# Antibody Fv variants against mouse non-secretory ribonuclease

The antibody Fv covered a surface of mouse non-secretory ribonuclease formed by a proline-rich loop and neighbouring helices bearing aromatic and small nonpolar side chains. All structures were predicted, and all changes in binding were computed from them rather than measured.

Target sequence: QAQILSQKFYTQHIYNSTYPRCDAVMRVVNRYRPRCKDINTFLHTSFADVVAVCGHPNITCNNLTRKNCHASSFQVFITFCNLTMPTRICTQCRYQTTGSVKYYRVACENRTPQDTPMYPVVPVHLDGTF

Starting design: VH: QVQLQESGPGLVKPSETLSLTCTVSGFSLSSYNDHWVRQAPGKGLEWLGVISQGGIADYNTPFTSRLTISVDTSKNQFSLKLSSVTAADTAVYYCARIYVGLEVHWGQGTLVTVSS VL: EIVLTQSPDFQSVTPKEKVTITCRASQSVIEFLHWYQQKPDQSPKLLIKHASTLESGIPSRFSGSGSGTDFTLTINSLEAEDAATYYCQQSFGTQATFGQGTKLEIK

Folding the sequences together gives this model.
Amino acid sequence: QAQILSQKFYTQHIYNSTYPRCDAVMRVVNRYRPRCKDINTFLHTSFADVVAVCGHPNITCNNLTRKNCHASSFQVFITFCNLTMPTRICTQCRYQTTGSVKYYRVACENRTPQDTPMYPVVPVHLDGTF
Amino acid sequence: QVQLQESGPGLVKPSETLSLTCTVSGFSLSSYNDHWVRQAPGKGLEWLGVISQGGIADYNTPFTSRLTISVDTSKNQFSLKLSSVTAADTAVYYCARIYVGLEVHWGQGTLVTVSS
Amino acid sequence: EIVLTQSPDFQSVTPKEKVTITCRASQSVIEFLHWYQQKPDQSPKLLIKHASTLESGIPSRFSGSGSGTDFTLTINSLEAEDAATYYCQQSFGTQATFGQGTKLEIK
């Protein structure tokens, strides 16, 4: 079953937990994956703020070939998760947790019929933080 | 400043086609899509469908056989046609434009009455 | 289809009191739930987006909370101008749907 792009971005990158540790928050990200994700960044900001960033001027993405990236205007707290112990049961993988304050850059695309009609453009990828 | 205004006949006979146009004025460089929403007298809001700047429309399921939404980008307009209308289609019809960041702009609404 | 059920259908309220309106979704919409205000003979107006984010220009007495299936709109100190019908609306699925509305009247 196809996943709506904005919902995948939300699940992977929007921090909405009271738990400060990657071990806990990564369980949701890894739930249906065949193996644990090696690294992941959570933004401590609202989804509304990220969608608004899709309206910022286009800039070049890190790969230098795409120009559908948009930079945040403010720094946000982020949680960076780095895999330290993979397991066969993906809800049991362990991570190192690192916090910092950074700007972020997201790639945004026009909605498809599989995306909600309310968003003409949706965030689909967290390109980086800086 | 973006403004939207609905226009079209206020009275439509049963079995005929209801036709409305939304004219958008004002300037914005942001991406958007355009929506139709209706409200029967004394009732709640009902989303009808959406159309992209490129003319790709998606409709609320009950209306897929009767509803057509289209755009005329040269006139900054989008339109609604609802075929085979009955008294149940009597409603205030609103157009809306949604810009990136969920910035929603509504028209004033226009009452369409389906009556003999 | 995602059905949104609001409670109550109507409420008569004294100014300065706290008002709570609820919206229950038939399946999880995560936080993709928005609140609109509609005054008589006017277009709807977005108040709260994504469950809890206040739209620009909306008074701080309005707030929203919730996630998943249960959502709440709160007016902390009702003003006479808040008499209106309030709608929740979801943007989780491929189609938008609205709740049936909650009408607030001033006593």
């Amino acid at each position: 079953q196809a996943q709506i792009l904005s919902q995948k971005f939300y699940t992977q990158h929007i921090y909405n937990s009271t738990y400060p540790r990657c071990d806990a928050v990564m369980r949701v990200v890894n739930r249906y994956r065949p193996r644990c994700k090696d690294i992941n960044t959570f933004l401590h900001t609202s989804f509304a703020d990220v969608v608004a960033v899709c309206g910022h001027p286009n800039i070049t993405c890190n790969n230098l070939t795409r120009k559908n990236c948009h930079a945040s205007s403010f720094q946000v707290f982020i949680t960076f998760c780095n895999l330290t112990m993979p397991t066969r049961i993906c809800t049991q993988c362990r991570y190192q947790t690192t916090g910092s304050v950074k700007y972020y850059r997201v790639a945004c695309e026009n909605r498809t019929p599989q995306d909600t009609p309310m968003y003409p453009v949706v965030p689909v990828h967290l390109d980086g933080t800086f | 400043q973006v403004q939207l205004q609905e226009s079209g006949p206020g009275l439509v006979k049963p079995s005929e086609t209801l036709s409305l146009t939304c004219t958008v004025s004002g300037f914005s460089l942001s991406s958007y899509n355009d929506h139709w929403v209706r409200q029967a007298p004394g009732k709640g809001l009902e989303w009808l469908g959406v159309i992209s700047q490129g003319g790709i429309a998606d409709y609320n399921t009950p209306f897929t056989s009767r509803l057509t939404i289209s755009v005329d980008t040269s006139k900054n307009q989008f339109s609604l046609k609802l075929s085979s209308v009955t008294a149940a289609d009597t409603a205030v019809y609103y157009c809306a434009r949604i810009y990136v960041g969920l910035e929603v702009h509504w028209g004033q609404g226009t009452l369409v009455t389906v009556s003999s | 289809e995602i059905v949104l059920t609001q409670s109550p259908d109507f409420q008569s309220v004294t100014p300065k009191e706290k008002v709570t309106i609820t919206c229950r979704a038939s399946q999880s919409v995560i936080e993709f739930l928005h609140w609109y205000q509609q005054k008589p003979d006017q277009s709807p107006k977005l108040l709260i987006k994504h469950a809890s984010t206040l739209e620009s220009g909306i008074p701080s007495r309005f707030s929203g909370s919730g996630s998943g299936t249960d959502f709440t709109l709160t007016i902390n100190s009702l003003e006479a101008e808040d008499a209106a019908t309030y709608y929740c609306q979801q943007s989780f699925g491929t189609q938008a749907t609205f709740g049936q509305g909650t009408k607030l009247e001033i006593k």

Numbering ran sequentially along each chain. Binder residues are marked VH or VL, and unmarked residues belong to the target. At the start, VH cradled Pro117, both chains met Met118 and Tyr119, and VL covered Gln7, Tyr10 and Phe47.

## Design 1: VH isoleucine 98 to valine, valine 100 to leucine and glycine 101 to leucine

All three substitutions lay in CDR-H3, where VH Ile98 touched Met118, VH Val100 met Cys54, Gly55 and Val121, and VH Gly101 grazed Val51 and Ala52. The design scored below the start. It had no reliable binding pose, and no single substitution could be blamed.

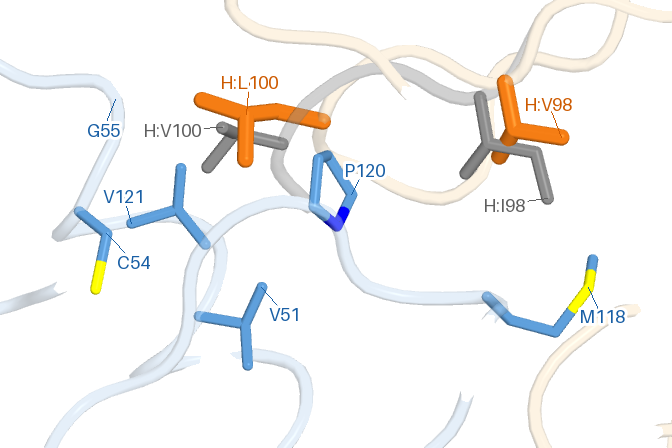
VH valine 100 to leucine and isoleucine 98 to valine are shown near Val51, Met118 and Val121, with old side chains gray, new ones orange and target residues blue. Throughout, dashed lines are the polar contacts of just the one model drawn; the description keeps to bonds found in a majority of the models.

## Design 2: VH glycine 101 to methionine; VL phenylalanine 92 to serine and threonine 94 to leucine

VH Gly101 lay at the edge of a target helix. In CDR-L3, VL Phe92 met Gln7 through packing and a backbone hydrogen bond, and VL Thr94 touched Gln114. Replacing all three was predicted to diminish binding. The Fv's placement was too uncertain to show why.

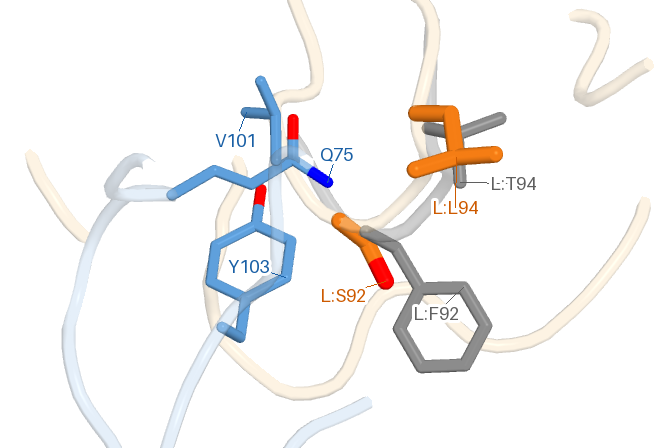
VL threonine 94 to leucine and phenylalanine 92 to serine appear near Gln75, Val101 and Tyr103, with the old binder overlaid on the new pose.

## Design 3: VL phenylalanine 32 to tyrosine

This substitution added a hydroxyl to a CDR-L1 ring nestled among Gln7, Tyr10, Phe47 and Tyr119. The variant was predicted to bind more weakly. No dependable pose emerged, but burying a polar group in this largely aromatic pocket may have been costly.

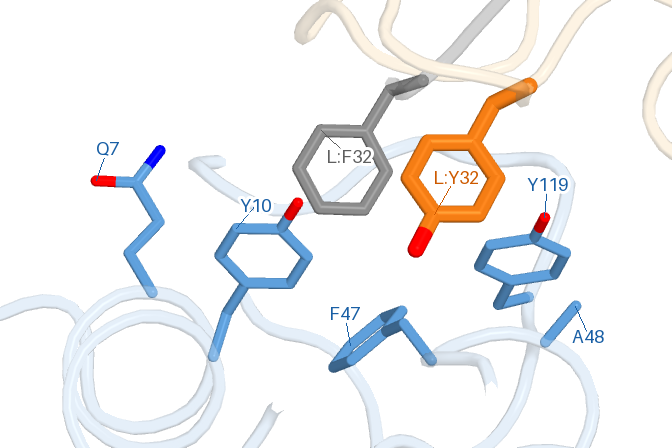
VL phenylalanine 32 to tyrosine is shown among Gln7, Tyr10, Phe47 and Tyr119.

## Design 4: VH aspartate 58 to tryptophan

In CDR-H2, VH Asp58 formed a salt bridge with Arg111 and touched Pro113. Tryptophan scored below aspartate. Its contacts could not be established, although the large indole may have crowded the target loop.

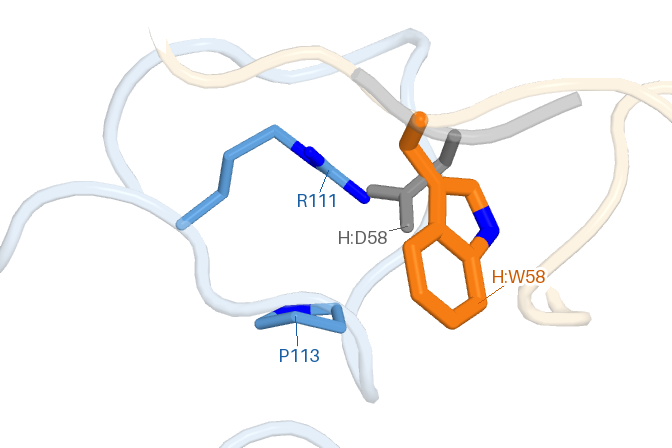
VH aspartate 58 to tryptophan is shown beside Arg111 and Pro113.

## Design 5: VL histidine 50 to valine

VL His50, in CDR-L2, lay against Phe47, Ala48 and Tyr119 and hydrogen-bonded to the last. Valine was predicted to diminish binding. The pose was uncertain, but a short aliphatic side chain would lack both the ring's reach and its hydrogen bond.

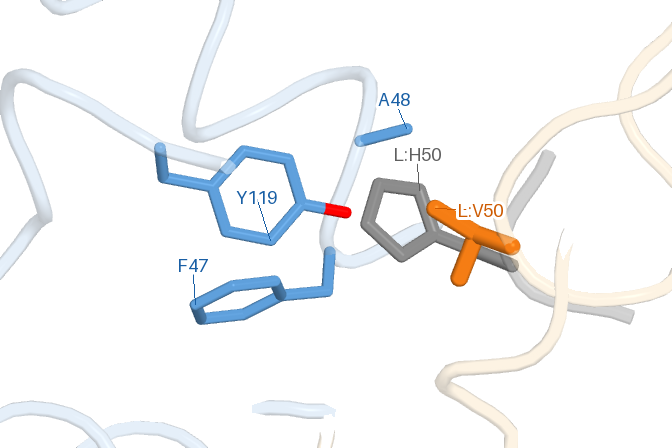
VL histidine 50 to valine is shown with Phe47, Ala48 and Tyr119.

## Design 6: VH valine 100 to isoleucine

Isoleucine added one carbon to the side chain facing Cys54, Gly55 and Val121. The design scored below the start, which remained the running best. No trustworthy pose was found; possibly a larger side chain still branched next to the backbone fitted poorly.

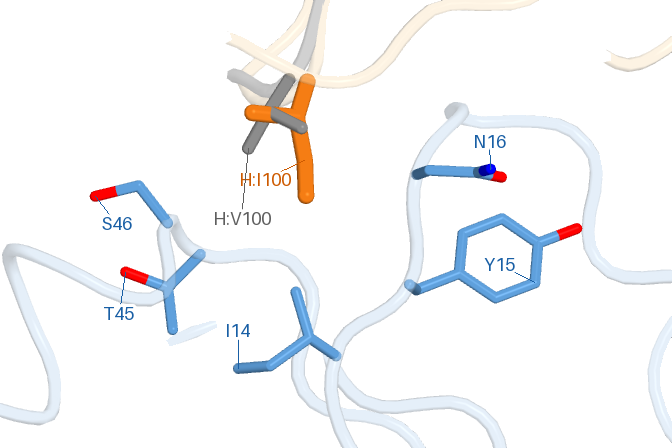
VH valine 100 to isoleucine appears near Ile14, Tyr15 and Thr45, with the old binder overlaid on the new pose.

## Design 7: VL glutamate 31 to methionine

VL Glu31, in CDR-L1, touched Tyr10 and hydrogen-bonded to it. Methionine scored about level with glutamate and was not kept. It contacted Tyr10 and Phe47, so added nonpolar contact may have offset the lost hydrogen bond.

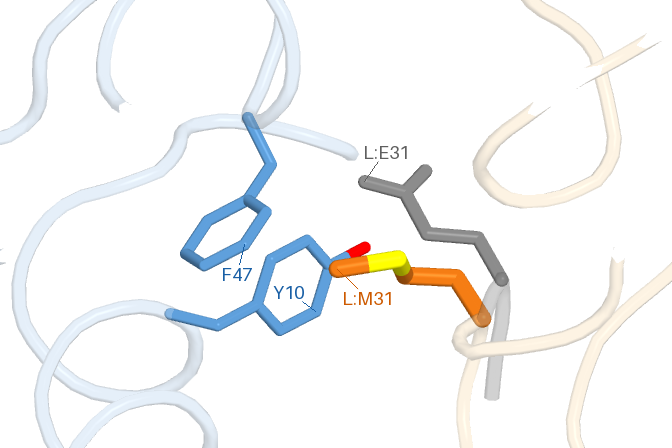
VL glutamate 31 to methionine is shown beside Tyr10 and Phe47.

## Design 8: VH aspartate 58 to threonine and valine 100 to leucine; VL threonine 94 to proline

These substitutions replaced the salt-bridge partner of Arg111, the valine against Cys54, Gly55 and Val121, and the threonine beside Gln114. The design was predicted to bind more tightly and became the running best.

VH Thr58 hydrogen-bonded to the backbone of Pro113, and VL Pro94 stayed against Gln114. VH Leu100 contacted Met118 and Tyr119 and made a backbone-to-backbone hydrogen bond with Met118. Nearby, VH Ser31, VH Asn33 and VH Tyr99 gained contacts with the target loop, while VH Leu102 lost Met118 and Tyr119. A rearranged grip on the loop may have outweighed the lost salt bridge, but the substitutions could not be credited separately.

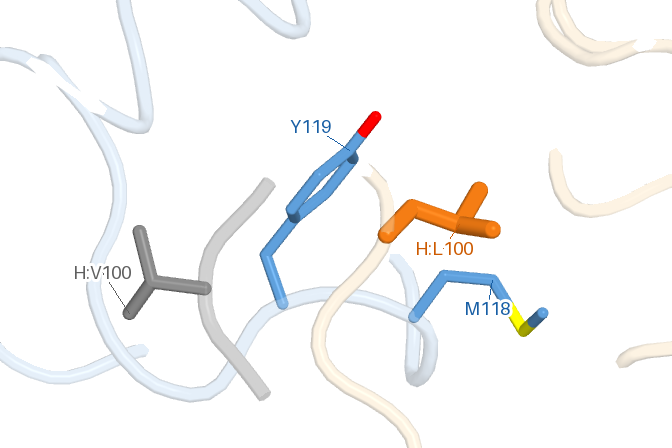
VH valine 100 to leucine appears beside Met118 and Tyr119, with the old binder overlaid on the new pose.

## Design 9: VL isoleucine 30 to arginine

VL Ile30, in CDR-L1, rested against Tyr10. Arginine was predicted to boost binding and was carried forward. It too contacted Tyr10, while VH Tyr99 lost Tyr119 and VL Ser91 lost its hydrogen bond to Thr116. Arginine can lie along an aromatic ring while keeping its charge solvated, but the contacts alone did not explain the gain.

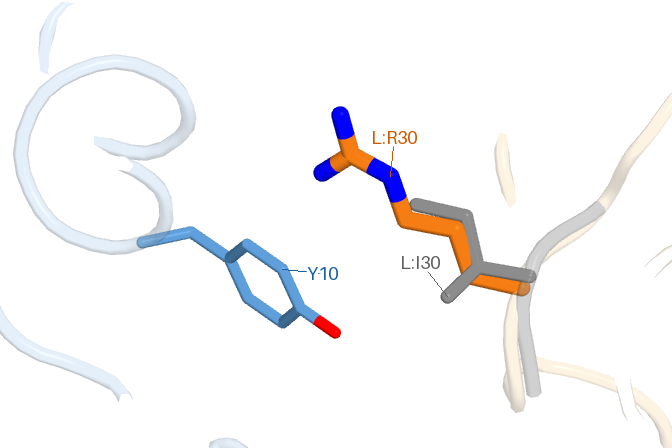
VL isoleucine 30 to arginine appears beside Tyr10, with the old binder overlaid on the new pose.

## Design 10: VL proline 94 to serine, glutamine 95 to leucine and alanine 96 to proline

In this stretch of CDR-L3, VL Pro94 contacted Gln114, while VL Gln95 and VL Ala96 only brushed Pro117. The design scored far below the running best. It lacked a reliable pose, perhaps because moving the proline, which restricts the backbone, reshaped CDR-L3.

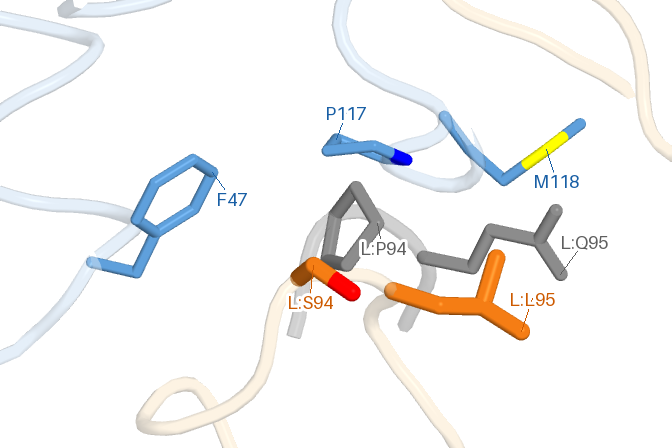
VL proline 94 to serine and glutamine 95 to leucine appear with Phe47, Pro117 and Met118, with the old binder overlaid on the new pose.

## Design 11: VH leucine 102 to isoleucine

In the running best, VH Leu102 of CDR-H3 touched Ala52. Its isomer scored above it and was retained. VH Ile102 lay against Met118 and Tyr119, and VH Leu100 gained contact with Val51. The shifted branch point probably let CDR-H3 fit more closely between the target's loop and helix.

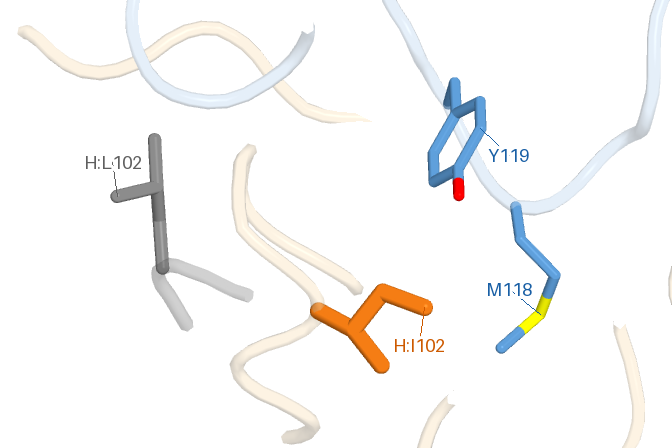
VH leucine 102 to isoleucine appears beside Met118 and Tyr119, with the old binder overlaid on the new pose.

## Design 12: VL proline 94 to lysine

Lysine replaced the proline lying against Gln114. The variant was predicted to bind more weakly. That contact persisted and VH Thr58 gained a hydrogen bond to Arg111, but VL Phe32 lost Tyr10. A long, positive side chain may have been unfavorable near Arg111.

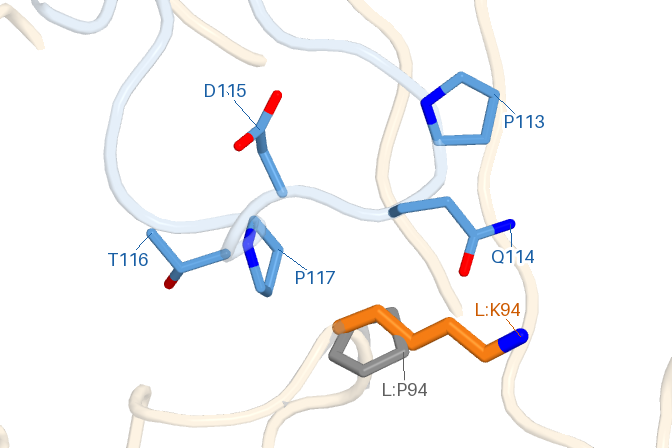
VL proline 94 to lysine is shown along the loop from Pro113 to Pro117.

## Design 13: VH leucine 29 to glutamate and isoleucine 56 to serine; VL proline 94 to lysine

VH Leu29 of CDR-H1 had no persistent target contact, VH Ile56 of CDR-H2 covered Pro113, and VL Pro94 met Gln114. Together the substitutions were predicted to diminish binding greatly. VH Ser56 scarcely reached Pro113, VL Lys94 kept Gln114, and both VH Ser31 and VH Leu100 lost Pro120. The drop exceeded that for lysine alone, implicating the VH pair, perhaps through lost packing or a charge at a normally buried position.

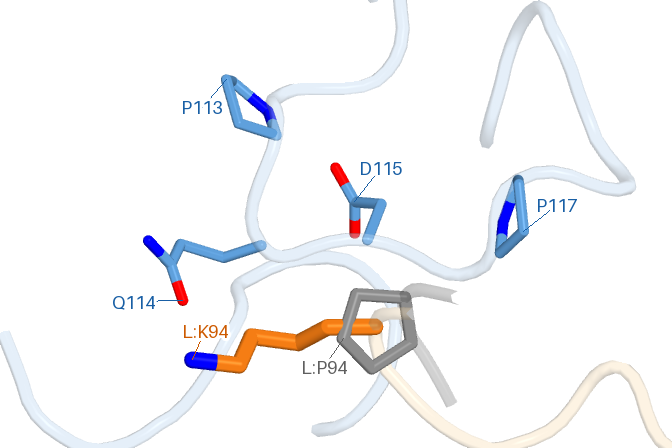
VL proline 94 to lysine is shown with Pro113, Gln114, Asp115 and Pro117.

## Design 14: VL proline 94 to serine

Serine alone replaced the proline beside Gln114. Predicted binding was essentially unchanged, and proline stayed. VL Ser94 kept Gln114 and made a backbone hydrogen bond to Arg111. Proline thus seemed dispensable, pointing to the other substitutions in design 10. VL Phe32 again lost Tyr10, so that loss was unlikely to explain the lysine result.

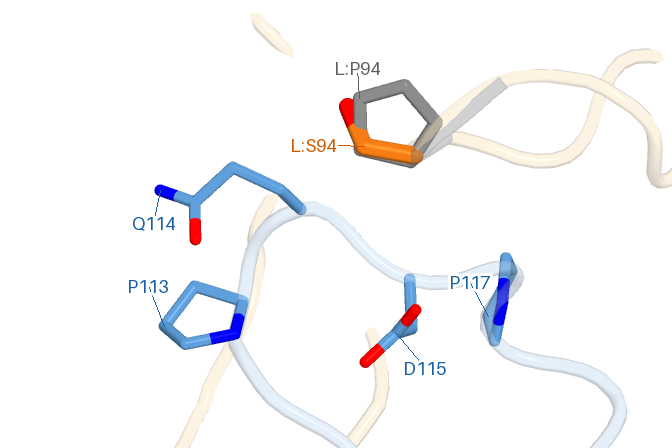
VL proline 94 to serine is shown with Pro113, Gln114, Asp115 and Pro117.

## Design 15: VH isoleucine 98 to valine; VL histidine 50 to tyrosine and glutamine 89 to phenylalanine

VH Ile98 and VL Gln89 of CDR-L3 both touched Met118, while VL His50 engaged Ala48 and Tyr119. The design was predicted to bind far more weakly. Each replacement kept those partners, including the hydrogen bond to Tyr119, but VL Phe32 lost Tyr119 and VH Leu100 lost Val51. Altered side-chain volumes may have disturbed neighbouring packing, despite new hydrogen bonds elsewhere.

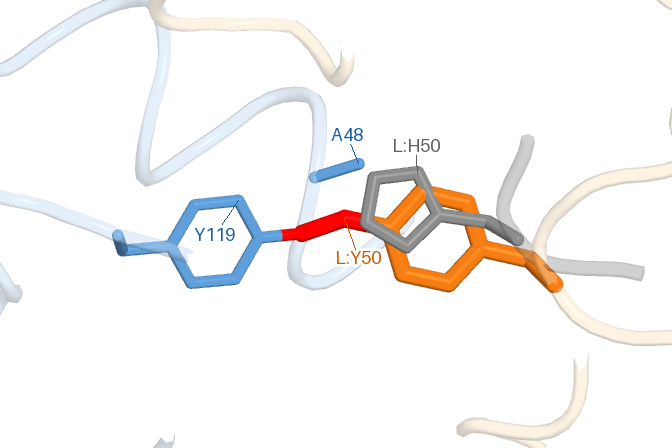
VL histidine 50 to tyrosine is shown beside Ala48 and Tyr119.

## Design 16: VH leucine 100 to phenylalanine

By this stage, VH Leu100 sat among Val51, Pro120 and Val121. Phenylalanine scored far below leucine. The ring kept those partners and also reached Ala52, Cys54 and Gly55, while VL Gln89 lost Met118. Despite its wider contact, the rigid ring may have been too bulky for the interface to seat well.

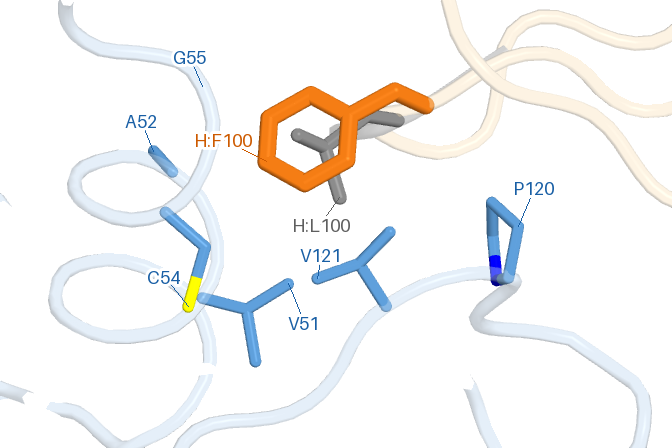
VH leucine 100 to phenylalanine is shown among Val51, Ala52, Cys54, Gly55, Pro120 and Val121.

## Design 17: VH leucine 100 to serine; VL arginine 30 to tyrosine and proline 94 to serine

VH Leu100 bridged Val51, Pro120 and Val121, VL Arg30 met Tyr10, and VL Pro94 touched Gln114. Replacing them was predicted to diminish binding sharply. VH Ser100 only grazed Pro120, which also lost VH Ser31 and VH Asn33. VL Tyr30 and VL Ser94 kept their partners, but VL Glu31 lost its hydrogen bond to Tyr10. Since VL Ser94 alone was neutral, lost leucine packing was a plausible cause, though VL Tyr30 could have contributed.

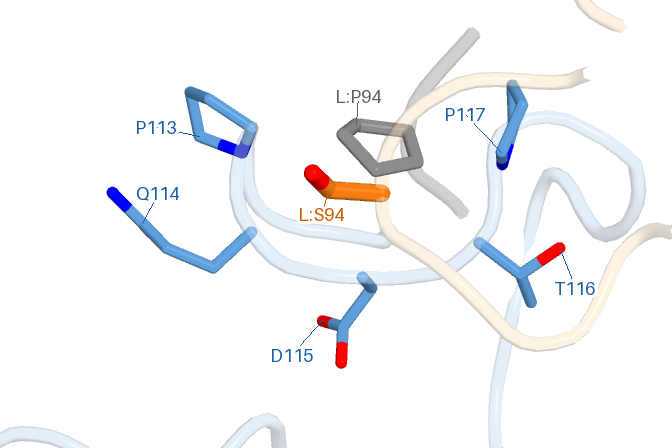
VL proline 94 to serine is shown along the loop from Pro113 to Pro117.

## The best design and what the predictions favored

Design 11 was the overall best and scored far above the start, with moderate confidence in its predicted interface. It carried VH Thr58, VH Leu100, VH Ile102, VL Arg30 and VL Pro94.

Final design: VH: QVQLQESGPGLVKPSETLSLTCTVSGFSLSSYNDHWVRQAPGKGLEWLGVISQGGIATYNTPFTSRLTISVDTSKNQFSLKLSSVTAADTAVYYCARIYLGIEVHWGQGTLVTVSS VL: EIVLTQSPDFQSVTPKEKVTITCRASQSVREFLHWYQQKPDQSPKLLIKHASTLESGIPSRFSGSGSGTDFTLTINSLEAEDAATYYCQQSFGPQATFGQGTKLEIK

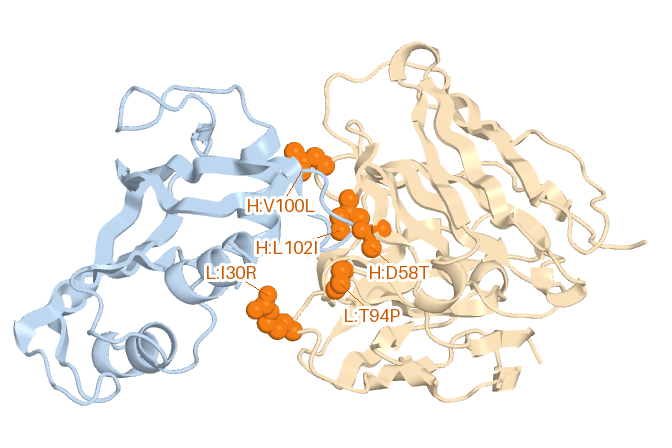
The whole complex is shown with the target pale blue, the binder pale orange and side chains differing from the start as orange spheres.

The predictions favored a close fit around the loop from Pro117 to Val121. VH Asn33 and VH His35 hydrogen-bonded to the Pro117 backbone, VH Trp47 and VH Val50 gave that proline a nonpolar seat, and VH Ile98, VL Gln89 and VL Ser91 surrounded Met118. Medium-sized aliphatic side chains suited CDR-H3: isoleucine at VH 102 and, though never isolated against valine, leucine at VH 100.

Toward the helices, the preferred residues were arginine at VL 30 against Tyr10, phenylalanine at VL 32 in the aromatic pocket and histidine at VL 50 beside Tyr119. VL 31 accepted glutamate or methionine, and VL 94 proline or serine.

The predictions argued against large aromatics at VH 58 and VH 100, isoleucine at VH 100, tyrosine at VL 32, valine at VL 50 and lysine at VL 94. On weaker evidence from combined substitutions, they also disfavored trimming VH 56 or VH 100 to serine and remodelling the end of CDR-L3.